# Mutating a nanobody against an SRPBCC family protein

The target was an SRPBCC family protein: MAAIRESIEIERRPEDVFAYLDALARHGEWQQSIVSVQVAGDTPTKVGTRATETRRVGGRQQAVTYEITEHNPPRSFAFRGIDGPIRPVGRGTVEPLGDGSRSRLTLELDFEGHGIGKLLRPMVVRQARKQVPQDHQRLKQRLESGAA

The starting nanobody, numbered sequentially along its chain, was: EVQLVESGGGVVQPGGSLRLSCAASGFTFSFYVMHWVRQAPGKGPEWVSSISASGSETLYADSVKGRFTISRDNSKNTLYLQMNSLRPEDTALYYCARTILSVFGPQFISIEIDYSSQGTLVTVSS

A model of the two together, with the target as the first chain:
């Protein structure tokens, strides 16, 4: 069972919602502090695609790398972190609602602790429970306003 | 203002014991993983031990395992390090520290260690 399960309804088709989520380089439009996102290779997103996000945190730049582990447009995706002491494991689904003009986005998220990261997991979960709904609200606003 | 104030250091002979304390204020102590870090003369910082926010899980550097015990009292906002069987190699300035952790999107976790500025000196001399 995932430590976090968050859902939000978005007034856009699943294809639109998924396409925006899949645009990894555009994540800075709805997530804070992103300096850059570099996707390995020149190929479309698929299982095995790796991305490195660089963010400014506390006046310094930090980078993490994750790998796509599931990619079934427009319905589902999954990812895992591959470096650092805390590595996310997440799966998102985009379900059609009504006549298919609306969507439900659900994120299931957990974290694997390695070494000292095992001690940090509860704090990570607590912070993620606060942050994920905020990120999802910004995502919803961008998609529904047509700015996406 | 976040404050971490260490005490309990001193001079002991090899084989002796000391108990260090770290009084915390200015943040919700029970939410944070806490650490002891030491710095010997002429060397860089060395991680010693960590304890989960609840106190239920602990981790130790191999060099101190079996001799040192980290603990916390969340009702008193205090972190402890019981040091037994002390060796000359344990001579160092001992700092307590907290983890500062930030989560940005589900895939990015930033971890920083926030140290006190003072520390408490432990000298083990034969």
């Amino acid at each position: 069972m995932a430590a976090i399960r968050e859902s939000i309804e978005i007034e856009r088709r699943p294809e639109d919602v998924f396409a925006y989520l899949d645009a990894l380089a555009r994540h800075g439009e709805w997530q804070q502090s992103i300096v850059s996102v570099q996707v390995a290779g020149d190929t479309p997103t698929k299982v095995g695609t790796r991305a490195t996000e660089t963010r400014r945190v506390g006046g310094r730049q930090q980078a993490v790398t994750y790998e796509i582990t599931e990619h079934n447009p427009p319905r589902s995706f999954a990812f895992r972190g591959i470096d650092g002491p805390i590595r996310p494991v997440g799966r998102g689904t985009v379900e059609p609602l009504g006549d298919g003009s609306r969507s439900r986005l659900t994120l299931e998220l957990d974290f694997e602790g390695h070494g000292i990261g095992k001690l940090l997991r509860p704090m990570v979960v607590r912070q993620a429970r606060k942050q994920v709904p905020q990120d999802h609200q910004r995502l919803k606003q961008r998609l529904e306003s047509g700015a996406a | 203002e976040v404050q971490l104030v260490e005490s309990g250091g001193g001079v002991v002979q090899p084989g002796g014991s000391l108990r260090l304390s770290c009084a915390a204020s200015g943040f919700t102590f029970s939410f944070y993983v806490m650490h002891w870090v030491r710095q010997a003369p002429g060397k860089g910082p060395e991680w010693v031990s960590s304890i989960s926010a609840s106190g239920s899980e602990t981790l130790y550097a191999d060099s101190v395992k079996g001799r040192f015990t980290i603990s916390r009292d969340n009702s008193k906002n205090t972190l402890y390090l019981q040091m037994n069987s002390l060796r000359p190699e344990d001579t160092a300035l001992y700092y307590c520290a907290r983890t500062i952790l930030s989560v940005f999107g589900p895939q990015f976790i930033s971890i920083e260690i926030d140290y006190s500025s003072q520390g408490t000196l432990v000298t083990v001399s034969s």

All structures and outcomes were computed predictions, and none was measured in a laboratory.

## F31D/Q107H

F31D/Q107H was predicted to improve target engagement relative to the starting design, and was carried forward. Binder H107 kept the glutamine's hydrogen bond to target E53 and its packing against Y66 and F79, a setting that plausibly suits a polar ring. Binder D31 kept a backbone hydrogen bond to target R126 but no longer packed against it. The contacts did not explain the gain or show which mutation caused it.

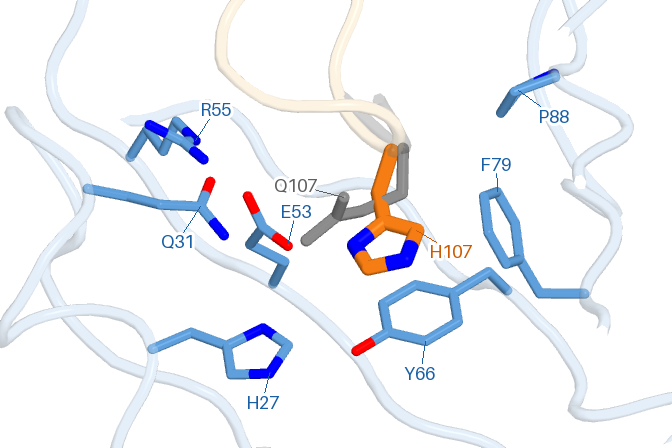
Q107H near target E53, Y66 and F79, with the old side chain in gray, the new one in orange and target residues in blue. Throughout, dashed lines are the polar contacts of just the one model drawn; only those that persist from model to model count as bonds in the text.

## F104H

With F104H, the binder was expected to bind about equally well, and the best design so far stayed unchanged. Both residues packed against target strand residues R55 and V57 and made a backbone hydrogen bond to R55, suggesting that this site did not require phenylalanine.

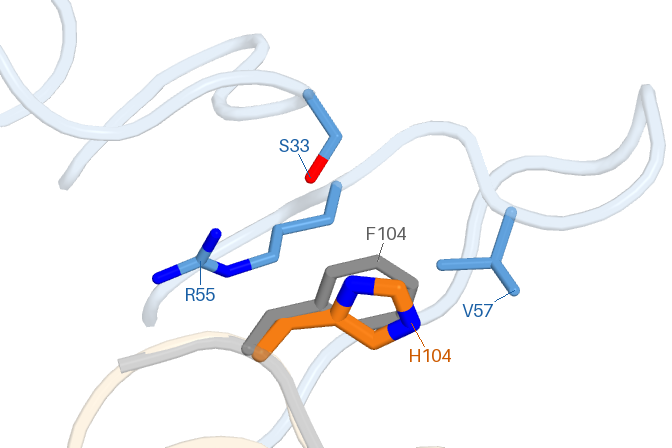
F104H beside target S33, R55 and V57.

## T99F/P106L

Swapping in T99F/P106L left a far weaker predicted binder, which was set aside. Binder T99 had rested against target L120, and binder P106 against target F79 and L109. The mutant could not be placed reliably, so crowding by larger side chains and loss of proline's rigidity remained only possible explanations.

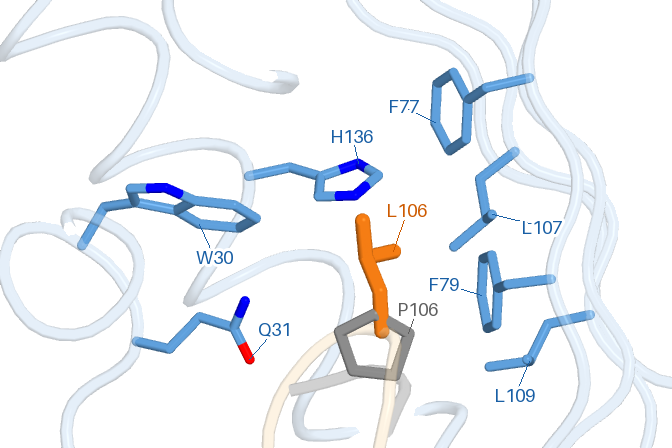
P106L among target F79, L107 and L109.

## D31E/F104L

Once D31E/F104L was in place, the binder was predicted to bind more tightly, and it became the best design so far. Binder L104 preserved the packing against target R55 and V57 and the backbone hydrogen bond to R55. Binder E31 lost the bond to target R126 and only grazed M123.

Elsewhere, binder F108 gained contact with target V57, while binder G105 lost its backbone bond to target D135 and binder P106 lost its packing. These mixed changes did not account clearly for the improvement.

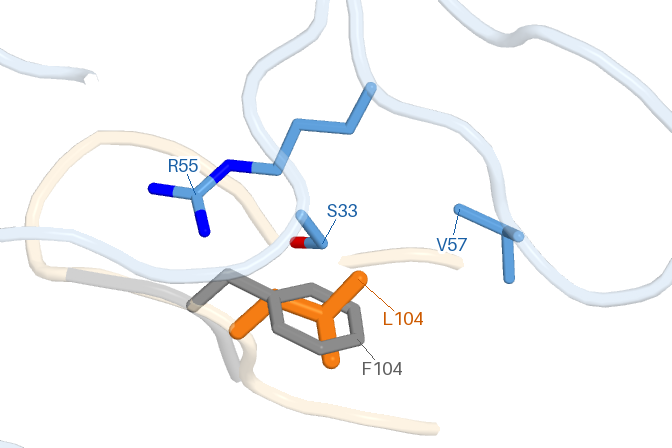
F104L beside target S33, R55 and V57.

## L101V

L101V improved computed engagement relative to the best design so far, and was retained. Valine kept the packing against target helix residues M123 and V124 and the backbone hydrogen bond to Q127, while giving up packing against L120 and Q127. Binder V33 gained contact with target M123, and binder S50 replaced binder W47 against target I116. The shorter side chain may have let its neighbors settle closer to the helix.

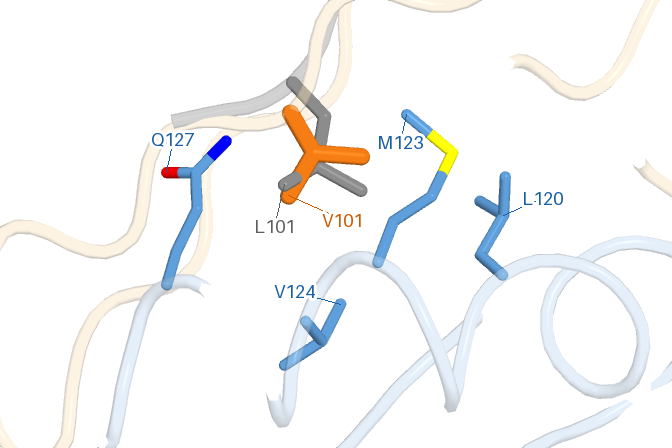
L101V against target L120, M123, V124 and Q127.

## S52L/H107V

With S52L/H107V, the binder was predicted to bind far worse, and the pair was dropped. Binder L52 turned a marginal contact with target L119 into packing. Binder V107 packed against target Y66, F79 and P88 but lost the hydrogen bond to E53, and binder V33, H35 and S50 each lost a helix contact. The missing bond may have mattered, although a disturbance from the new leucine was also possible.

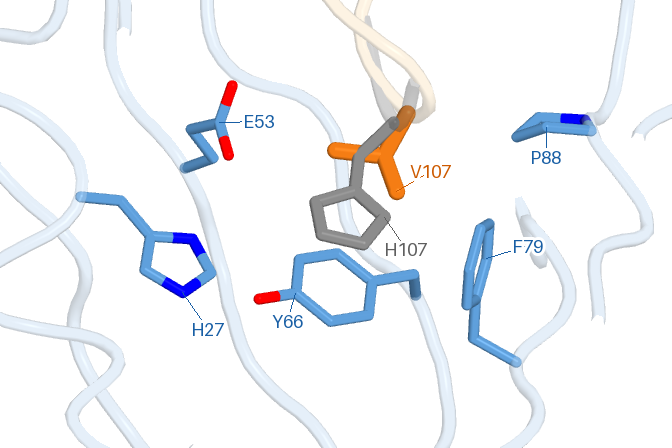
H107V among target E53, Y66, F79 and P88.

## V33A/H107F

Introducing V33A/H107F gave a weaker modelled binder, which was not kept. Binder V33 had packed against target L119, L120 and M123, whereas alanine scarcely reached the last two. Binder F107 met target H27, Y66 and F79 but could not hydrogen-bond to E53. Binder V101 and V103 also lost their backbone bonds to target Q127. Either mutation could have been responsible.

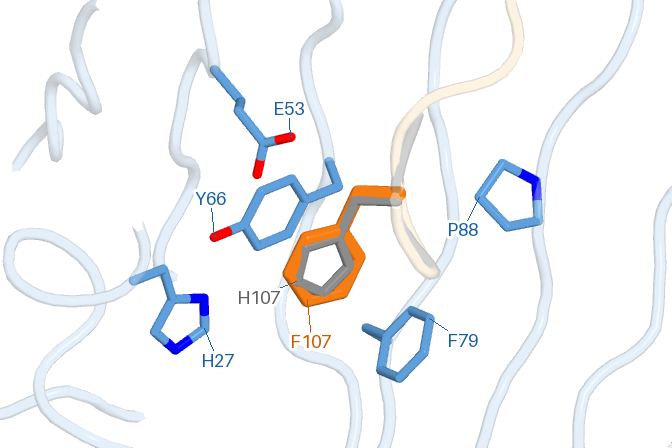
H107F among target H27, E53, Y66 and F79.

## Y32H/V101Q

Once it carried Y32H/V101Q, the binder was expected to bind far more loosely, and both mutations were discarded. Binder Y32 and V101 had shared target M123, with the valine also touching V124. No dependable structure emerged for the mutant complex, but more polar side chains may have been poorly suited to this nonpolar helix face.

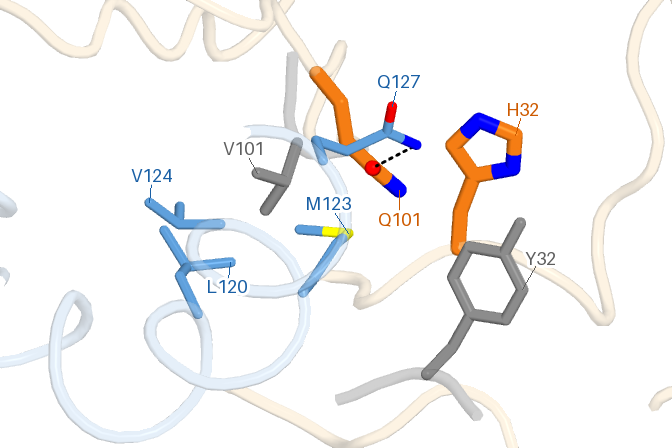
V101Q and Y32H near target M123, V124 and Q127.

## F108D

F108D greatly reduced predicted engagement relative to the best design so far, and was rejected. Binder F108 had lain across target strand residues E53, R55, V57, Q62, A63 and V64. The mutant's placement was uncertain. Aspartate probably sacrificed the ring's broad packing surface, and may also have brought an unfavorable negative charge near target E53.

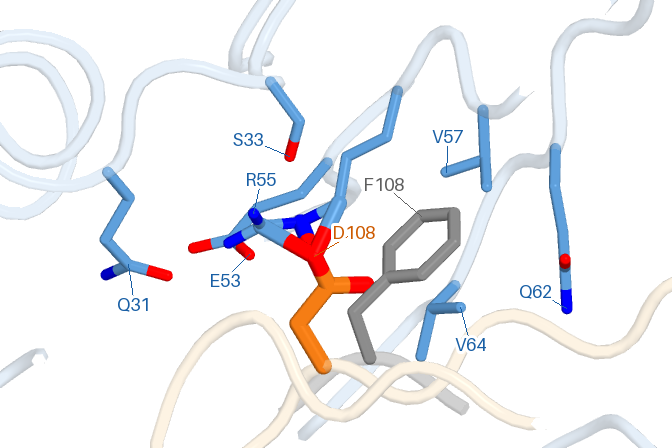
F108D beside target E53, R55, V57, Q62 and V64.

## V33W/S50K

With V33W/S50K, computed binding was far worse, and the best design so far stood. Binder V33 had fitted against target L119, L120 and M123, and binder S50 against target I116. Both replacements were larger, and lysine added charge beside a hydrophobic residue. Without a trustworthy model of the complex, neither effect could be confirmed.

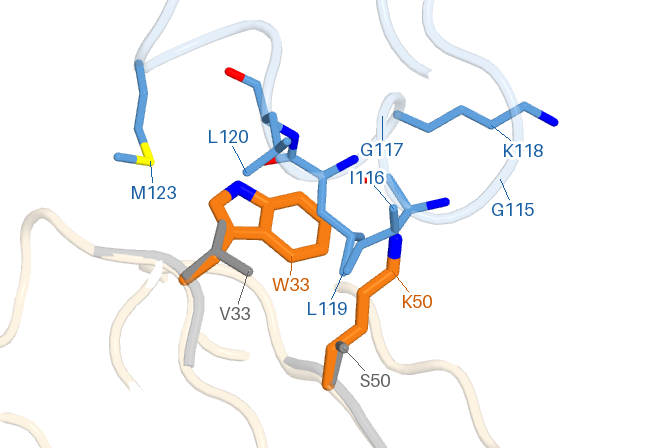
V33W/S50K laid onto the earlier design's pose, near target I116, L119, L120 and M123.

## V33W

Swapping in V33W alone left a far weaker predicted binder, which was also dropped. No convincing binding arrangement was found. Tryptophan was therefore enough to cause a large loss without S50K, probably because it exceeded the space that valine had occupied against target L119, L120 and M123.

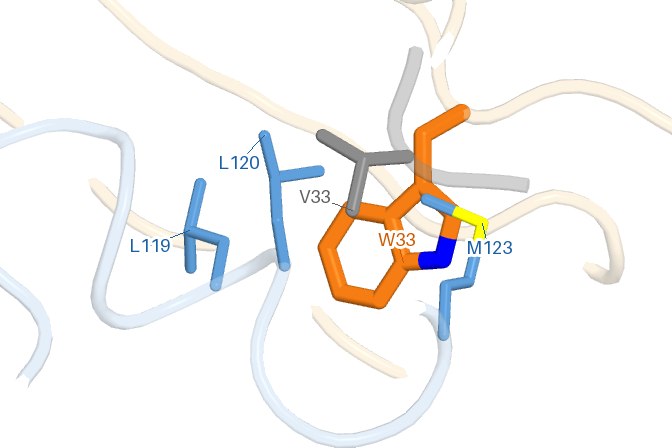
V33W against target L119, L120 and M123.

## G105I/S110T

Once G105I/S110T was introduced, modelled binding became far looser, and the pair was abandoned. Binder G105 had only brushed target Q31, R55, Q131 and D135, while binder S110 had packed against target V57 and hydrogen-bonded to Q62. The mutant had no well-defined position. The loop may have needed glycine's small size or backbone freedom, but a contribution from threonine could not be excluded.

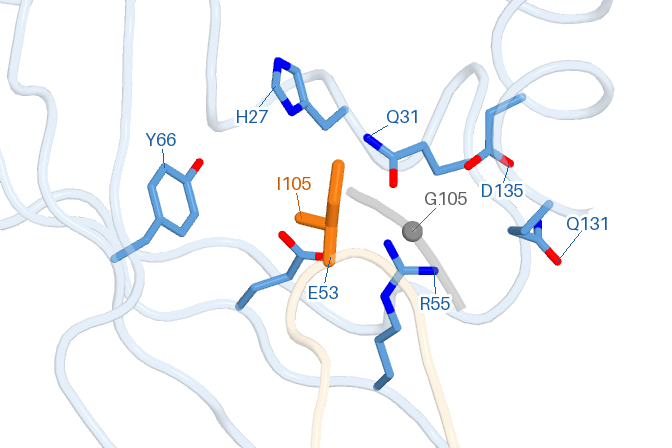
G105I laid onto the earlier design's pose, near target Q31, R55, Q131 and D135.

## E57Y/I111M

E57Y/I111M reduced predicted engagement, and was not carried forward. Binder Y57 packed against target L119, as glutamate had. Binder M111 kept contact with target P85 and L120 but lost I86. Branched isoleucine may have filled this site better, although the two mutations were not separated.

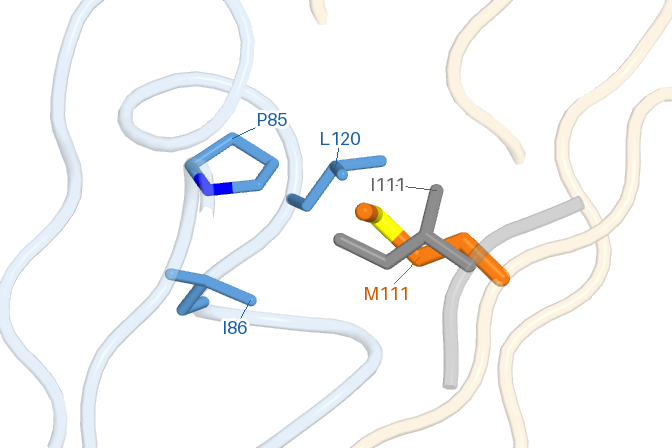
I111M beside target P85, I86 and L120.

## L59A/I109Q

With L59A/I109Q, the binder was expected to bind far worse, and the mutant was set aside. Binder L59 had covered target I116 and L119, and binder I109 had nestled among target I86, P88, F111 and V124. New contacts could not be assigned, but shortening one side chain and making the other polar plausibly weakened hydrophobic packing.

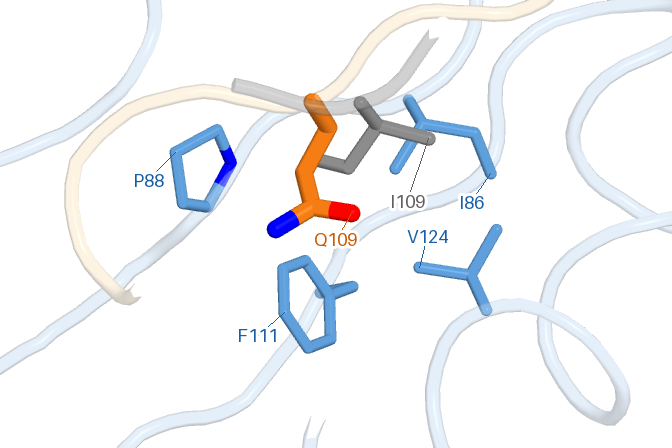
I109Q among target I86, P88, F111 and V124.

## F108P/E112R

Substituting F108P/E112R produced a far weaker computed binder with no reliable placement, and it was discarded. Binder E112 had made no consistent target contact, whereas binder F108 had spanned the target's strands. Loss of the ring was the likelier cause, in keeping with F108D, though proline's backbone constraint or the charge reversal could have contributed.

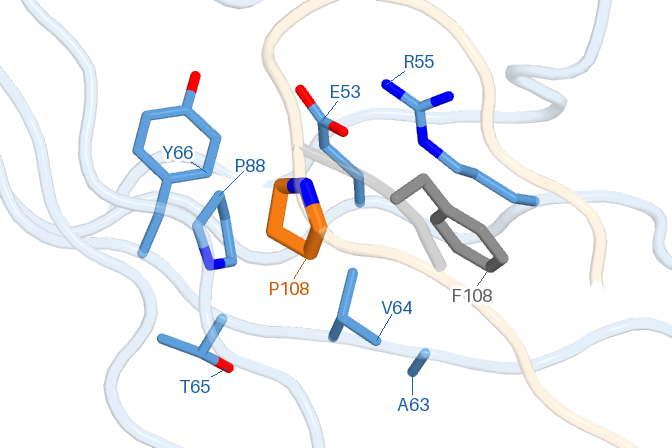
F108P near target E53, R55, A63 and V64.

## T99V/L104Q

Once T99V/L104Q was made, the binder was predicted to bind more loosely, and neither mutation was kept. Binder V99 still packed against target L120. Binder Q104 retained the contacts with target R55 and gained a hydrogen bond to S33, but lost V57. Among other shifts, binder S110 lost its bond to target Q62. The added hydrogen bond apparently did not offset the losses.

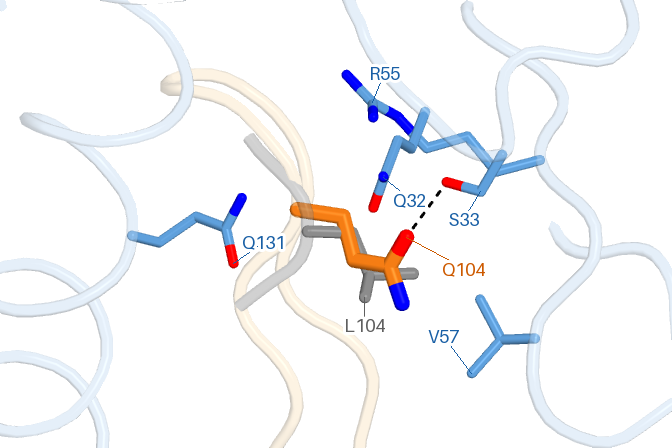
L104Q beside target S33, R55 and V57.

## V33I/S50Y

V33I/S50Y sharply reduced modelled engagement relative to the best design so far, and was rejected. Binder V33 and S50 had both met the target's helical patch spanning I116 to M123. The mutant complex was too uncertain to interpret, but the loss was consistent with limited room at one or both positions.

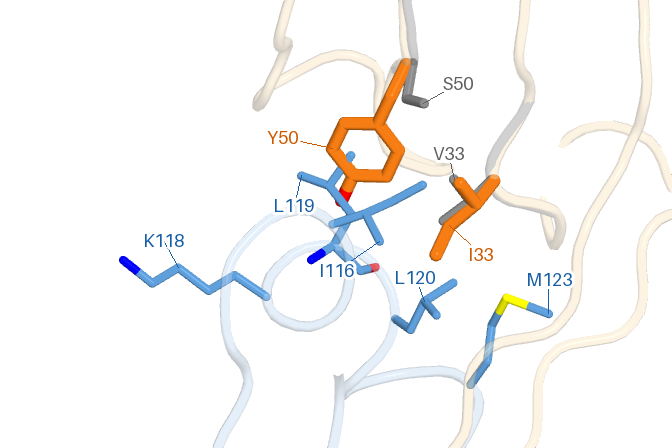
V33I/S50Y laid onto the earlier design's pose, near target I116, L119, L120 and M123.

## F31E/L101V/F104L/Q107H

The best design overall was the one reached with L101V. It differed from the start by F31E/L101V/F104L/Q107H and was predicted to bind far better, with a confidently modelled interface.

Its sequence was: EVQLVESGGGVVQPGGSLRLSCAASGFTFSEYVMHWVRQAPGKGPEWVSSISASGSETLYADSVKGRFTISRDNSKNTLYLQMNSLRPEDTALYYCARTIVSVLGPHFISIEIDYSSQGTLVTVSS

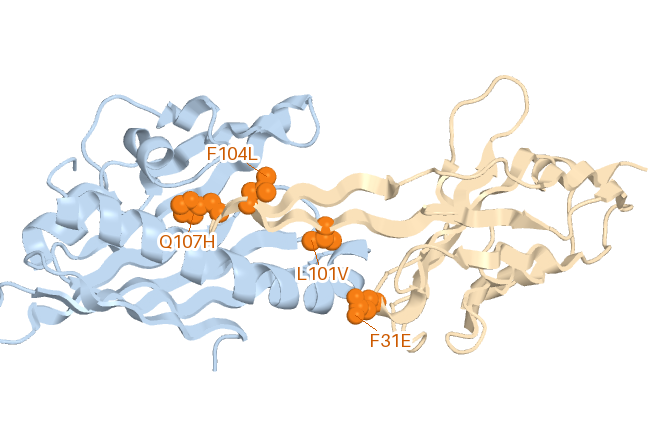
The final complex, with the target in pale blue, the binder in pale orange and side chains that differ from the start as orange spheres.

## What the predictions favored

Against the target's helical patch of I116, L119, L120, M123 and V124, the predictions favored compact packing: valine at binder positions 33 and 101, supported by Y32, S50, L59 and T99. Binder V101 and V103 added backbone hydrogen bonds to target Q127, and the branched, hydrophobic binder residues I109 and I111 covered the area around target I86.

On the target's strands, they favored an aromatic ring at binder position 108, a side chain such as leucine at 104 that reached target V57, and histidine at binder position 107 to combine packing with a hydrogen bond to target E53.

The clearest mutations to avoid were V33W and F108D, each tested alone. Paired mutations argued less directly against enlarging binder S50, G105 or P106, making V101 or I109 polar, or placing a purely hydrophobic side chain at position 107.